# Substitutions in a minibinder for 4-hydroxy-4-methyl-2-oxoglutarate aldolase

The target is 4-hydroxy-4-methyl-2-oxoglutarate aldolase from Gammaproteobacteria.

Target sequence: MNTPDISDHYPNLPYLNGFISYGQIHRLAGELQTVYCPDDNSKVKSLLQSNGTGKVLFIDGQASNKVALLGDILATKAIKNNWLGIIVNGCVRDVEILRELPLCIFALGACPKKSSKKDRGEVGIPLKIQGININNGYWAYGDLNGILISKNELSF

Starting binder sequence: FRLGFTLEGQRIETSLLQLQFFTKQVLEAKPSKENEEEMAEVLSEGADLLKKYEAWYAKMEAKANQ

Co-folded model of the target and the binder:
Amino acid sequence: MNTPDISDHYPNLPYLNGFISYGQIHRLAGELQTVYCPDDNSKVKSLLQSNGTGKVLFIDGQASNKVALLGDILATKAIKNNWLGIIVNGCVRDVEILRELPLCIFALGACPKKSSKKDRGEVGIPLKIQGININNGYWAYGDLNGILISKNELSF
Amino acid sequence: FRLGFTLEGQRIETSLLQLQFFTKQVLEAKPSKENEEEMAEVLSEGADLLKKYEAWYAKMEAKANQ
Repeated sequence: MNTPDISDHYPNLPYLNGFISYGQIHRLAGELQTVYCPDDNSKVKSLLQSNGTGKVLFIDGQASNKVALLGDILATKAIKNNWLGIIVNGCVRDVEILRELPLCIFALGACPKKSSKKDRGEVGIPLKIQGININNGYWAYGDLNGILISKNELSF
Repeated sequence: FRLGFTLEGQRIETSLLQLQFFTKQVLEAKPSKENEEEMAEVLSEGADLLKKYEAWYAKMEAKANQ
């Protein structure tokens, strides 16, 4: 079932637009781990090096186009640690490599500049993305059409 | 049965692609103790994935026979 079908069945679900698929896999579904990242991906690195089984990482970079919060090295670690996918409210880099990785990666765009590494950011806090509240433990269902957000796992 | 029919099946499909990716990485790497450990992990993950596939297939078969 793709996101249009889910939206037809659950017409009141909030959704996010404008995300581009950068990975080899173009769909994700799973429980969200949230992280706030003010142009600094230190917390992203910590999380992706930990066990991600059953989880999608939602990275809130405040839609910044000033730095990339994810590149090929961290994306490869996400695969190794069983993350179901990554959603970046911000930019990525190494896109030629990302497209060949067996992982679903959504982001707003590409940026060649790396982020700061000064241990800034916060894990697990509530986010507000495109006017939608997104809490740690919510669910995302994403594909090439967009990303649906749900407080709970949907039943089909 | 297609794996994409259910969320569980989609996750198995992703795991198969990732196992393929890691197998390629290990086969292309230079010999080392770390590479031997990575190969052992790949083989173990493959065995676990086969069990998940068999369980998923049995569930799909049971549903089709109802």

All structures and binding outcomes described here are computational predictions, and none has been measured.

1. The first variant combines E13D and E38R, and computed binding stays about level with that of the parent, the best design so far (here the starting binder). In the parent, E13 on helix 1 forms a salt bridge with target R27, and E38 on helix 2 forms one with target K80. Neither replacement keeps a steady contact, which suggests that these two ion pairs contribute little. The parent is retained.

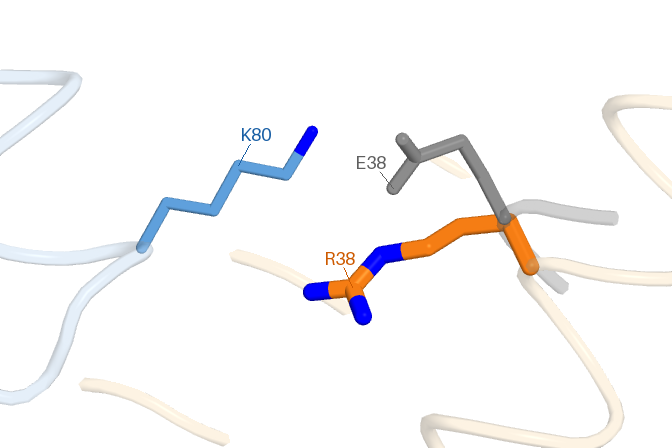
Binder substitution E38R beside target K80, with the old side chain gray, the new one orange and the target residue blue. Dashes in these pictures mark polar contacts in a single prediction; the text follows the consensus of the predictions, so the two can differ.

2. T14W and F22W together are predicted to be harmful. Both positions lie on helix 1, where T14 rests against target I25 and F22 against target I79 and K80. The variant cannot be placed on the target with confidence, so its contacts are unknown. A bulky indole may crowd one site or both, but the effects cannot be separated, and neither substitution is kept.

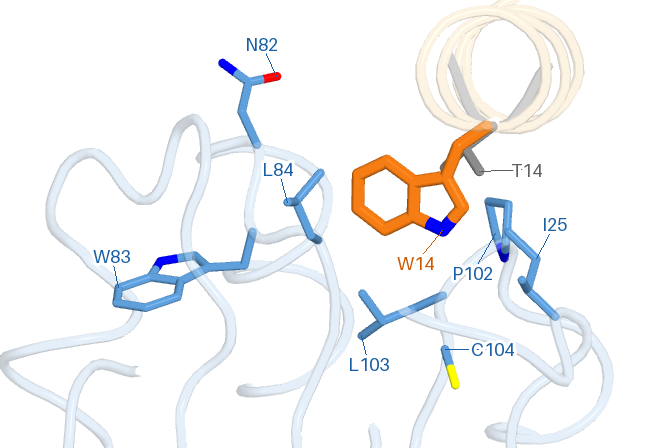
T14W with nearby target residues, including I25, L84 and P102.

3. With F21T alone, the binder is less likely to bind, by the model. The phenyl ring of F21, on helix 1, lies against target L101 and P102, whereas the threonine variant has no reliable bound arrangement. A short, partly polar side chain probably cannot cover this nonpolar patch. F21 stays.

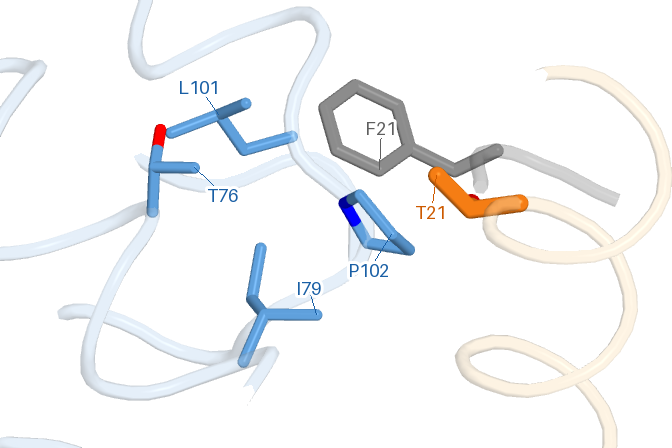
F21T facing target T76, I79, L101 and P102.

4. L7P sends computed binding sharply up. L7, near the start of helix 1, only grazes target A29 and E153, while P7 packs against target Y141 and F156. Proline is well accommodated in the first turn of a helix, and its compact ring plausibly fits these aromatic side chains better. Other contacts shift too: binder F5 and Q10 gain hydrogen bonds to the backbone of target M1, binder R11 settles against target A29, and binder F22 loses contact with target I79. This variant becomes the parent.

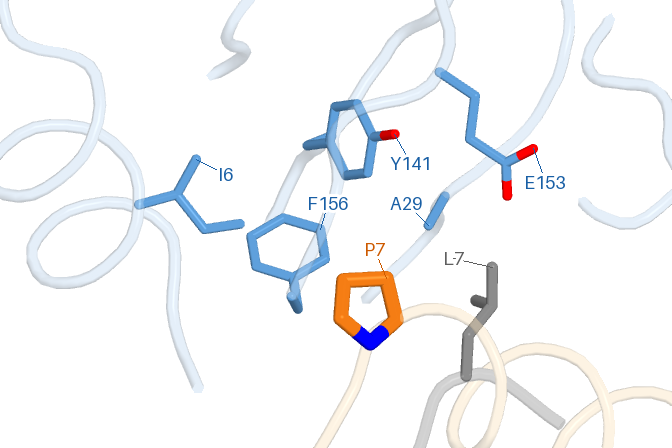
L7P among target I6, A29, Y141, E153 and F156.

5. F5E, in the loop before helix 1, is expected to help. F5 shares a backbone-to-backbone hydrogen bond with target M1, whereas E5 scarcely meets that residue in this model, although the bond reappears in later models of the same design. The contacts do not explain the gain. E5 is carried forward.

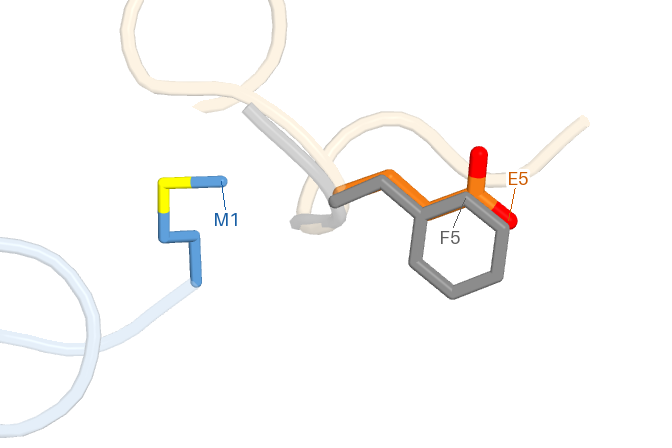
F5E next to target M1.

6. Pairing R11V with F21L is predicted to be severely damaging. In the parent, R11 lies against target A29 and L84 and forms a salt bridge with target E153, while F21 covers target I79, L101 and P102. No dependable complex emerges for the variant. Valine lacks the reach and charge of arginine, and leucine lacks a broad aromatic face, so either loss could matter. The parent stands.

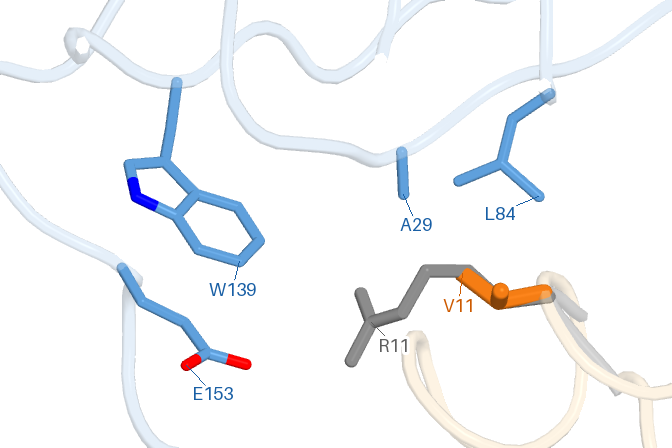
R11V, laid onto the parent's pose, with target A29, L84, W139 and E153.

7. The loop substitution G4Q is predicted to be harmless, with no clear benefit. G4 makes only glancing contact with target M1 and R27. Q4 forms a backbone hydrogen bond with M1 and a further hydrogen bond to R27, but binder Q10 stops packing against R27. The gain and loss may cancel, or the new bonds may be worth little in competition with water. Glycine is retained.

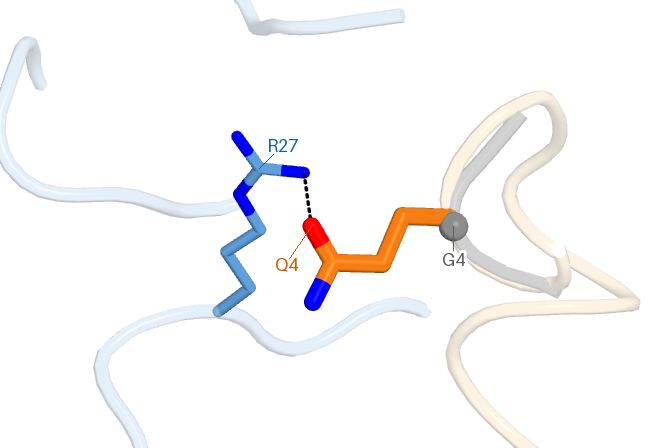
G4Q alongside target R27.

8. Q10L with F21W is predicted to be advantageous. On helix 1, L10 gives up the glutamine's hydrogen bond to the backbone of target M1 but packs against target L28 as well as R27. W21 keeps the phenylalanine's contacts with target I79, L101 and P102 and extends to T76. Binder R11 also gains a hydrogen bond to the backbone of target A29. Broader nonpolar contact is a likely reason for the improvement, though neither substitution can be credited alone. Both enter the parent.

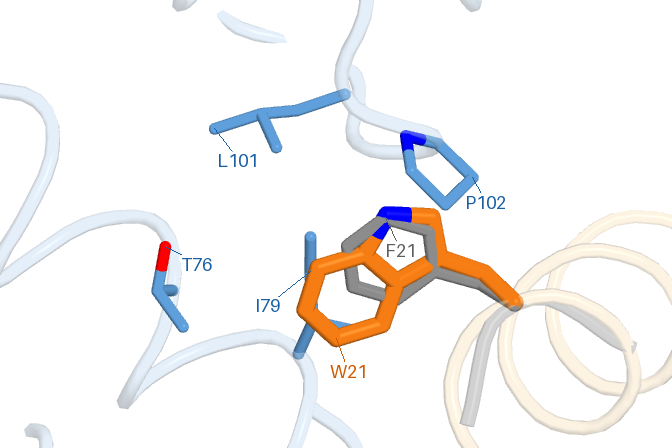
F21W against target T76, I79, L101 and P102.

9. The combination of E5I, E38M and E45Y leaves computed binding essentially unchanged. I5 preserves the main-chain hydrogen bond with target M1, which needs no particular side chain. On helix 2, M38 loses the salt bridge to target K80, while Y45 leans on target N82, which E45 hardly reaches. Binder L17 also loses its packing with target I25. These exchanges may be small or may offset one another, and none is adopted.

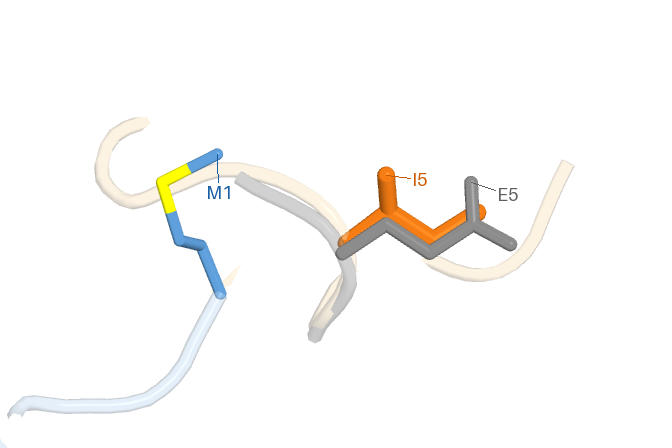
E5I beside target M1.

10. A variant carrying Q18I, W21F and K63L is far less likely to bind, by the model. The parent's Q18, on helix 1, packs against target I79 and P102 and hydrogen-bonds to the backbone of target W83 and P102. W21 covers the neighbouring nonpolar patch, and K63 on helix 2 merely brushes target F156. The variant's placement is uncertain. Since earlier parents accommodate F21, suspicion falls mainly on isoleucine's inability to make the glutamine's hydrogen bonds, although that change is not isolated. All three are dropped.

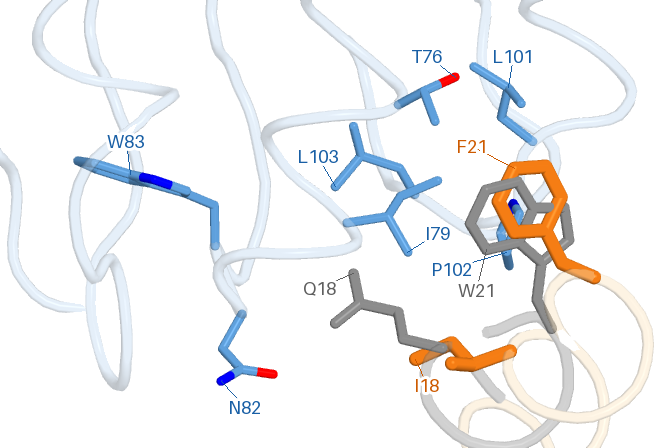
W21F and Q18I with target residues including T76, I79, W83 and P102.

11. Computed binding goes up with E41K and E45D, both on helix 2. E41 has no steady partner in the parent, whereas K41 hydrogen-bonds to target N82 and to the backbone of target K80. The shorter D45 also forms a hydrogen bond with N82, where E45 makes only marginal contact. The pair appears to match the donors and acceptors at this polar site better, and both substitutions are carried forward.

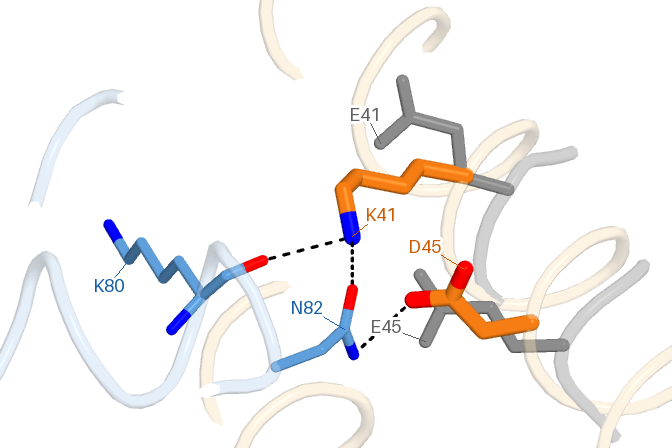
E41K and E45D near target K80 and N82.

12. R11G with Q18E is expected to hurt greatly, and the model finds no convincing way to seat this variant. Glycine removes the side chain that packs against target A29 and L84 and pairs with target E153. Glutamate has nearly the shape of glutamine, but its carboxylate cannot donate hydrogen bonds, so it probably suits the backbone of target W83 and P102 poorly. Either change could account for the decline, and the parent is unchanged.

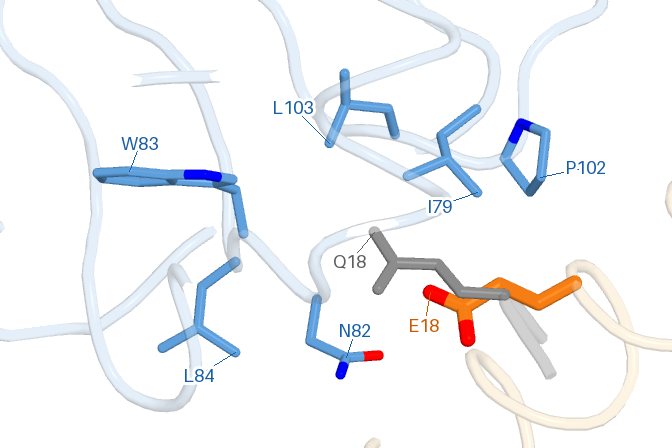
Q18E surrounded by target I79, N82, W83, L84, P102 and L103.

13. When L10D, Q18W and K63L are combined, computed binding goes steeply down. In the parent, L10 packs against target R27 and L28, Q18 bonds to the target backbone, and K63 now hydrogen-bonds to the backbone of target F156. The variant's contacts cannot be assigned reliably. Aspartate offers little nonpolar surface, tryptophan may be too large for the glutamine's site, and a leucine side chain cannot hydrogen-bond. The blame cannot be divided, and none is kept.

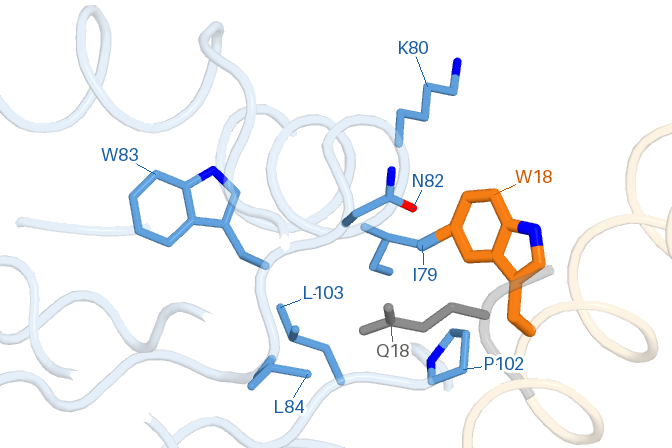
Q18W with target residues including I79, W83, L84 and P102.

14. L17S, F22R and A40E are together predicted to be helpful. Where F22 touches only target K80, R22 lies along both I79 and K80 and hydrogen-bonds to N82. Arginine's aliphatic stem and polar tip plausibly suit this mixed surface, though its effect is not isolated. S17 gives up most of the leucine's contact with target I25, and position 40 on helix 2 has no steady contact before or after. Binder E38 trades its salt bridge with target K80 for packing, and binder K41 loses its bond to target N82. All three substitutions join the parent.

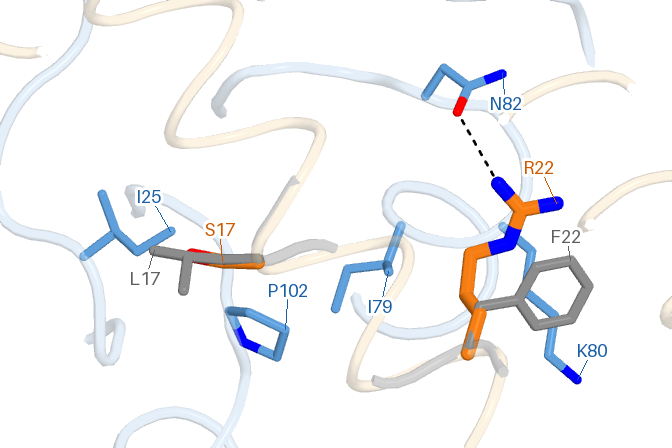
F22R and L17S with target I25, I79, K80, N82 and P102.

15. E5F and E13Q are predicted to be tolerated, with no appreciable change. Position 5 holds its backbone hydrogen bond with target M1 with either side chain, and neither E13 nor Q13 has a lasting target contact. The earlier advantage of glutamate over phenylalanine at position 5 may therefore depend on the rest of the sequence. The parent keeps E5 and E13.

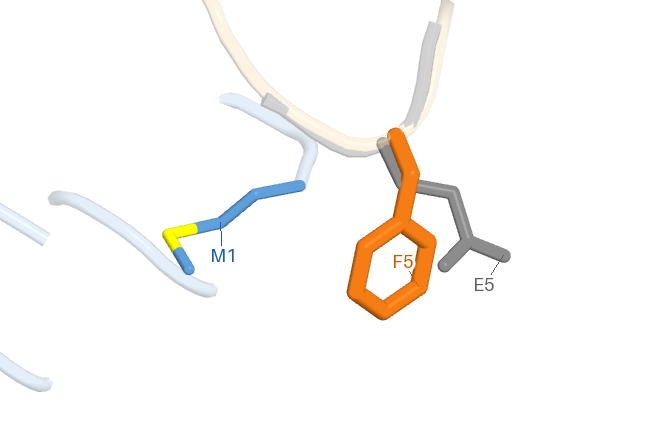
E5F adjacent to target M1.

16. With S17L and E38D, the variant is about as likely to bind as the parent, by the model. L17 restores the packing against target I25 that serine largely lacks, and D38 forms a salt bridge with target K80 where E38 only packs. Recovering both contacts brings no evident gain, which suggests that they are secondary. Neither substitution is adopted.

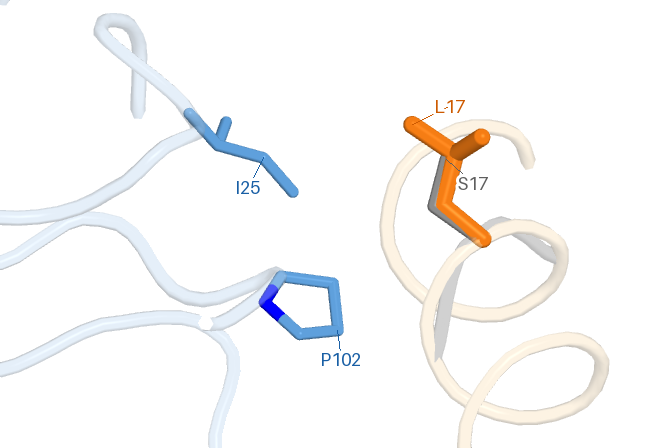
S17L near target I25 and P102.

The best design overall is variant 14, which the model finds far more likely to bind than the starting binder, with a confidently predicted interface. It carries F5E, L7P, Q10L, L17S, F21W, F22R, A40E, E41K and E45D.

Final binder sequence: FRLGETPEGLRIETSLSQLQWRTKQVLEAKPSKENEEEMEKVLSDGADLLKKYEAWYAKMEAKANQ

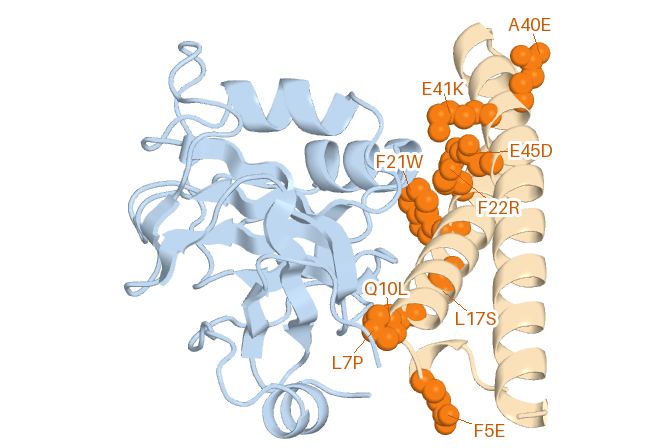
The whole final complex, with the target pale blue, the binder pale orange and the side chains that differ from the start as orange spheres.

The predictions favor a binder whose interface is carried mainly by helix 1. Proline at position 7, against target Y141 and F156, gives the largest computed gain. A large aromatic residue is favored at position 21, with tryptophan spanning target T76, I79, L101 and P102, and leucine at position 10 accompanies it, packing against target R27 and L28. Binder R11 supplies a long, positively charged side chain for target A29, L84 and E153, and binder Q18 supplies a neutral amide for the backbone of target W83 and P102. Every variant that replaces either is predicted to be far worse, although each also carries other substitutions.

Around target K80 and N82, the predictions favor hydrogen-bonding side chains, here binder R22, K41 and D45. Binder positions 4, 5, 13, 17 and 38 appear more permissive, and an added hydrogen bond or salt bridge there need not raise computed binding. The models argue against a small polar residue at position 21 and against giving up R11 or Q18. With less certainty about the individual cause, they also disfavor tryptophans at positions 14 and 22 together and aspartate at position 10.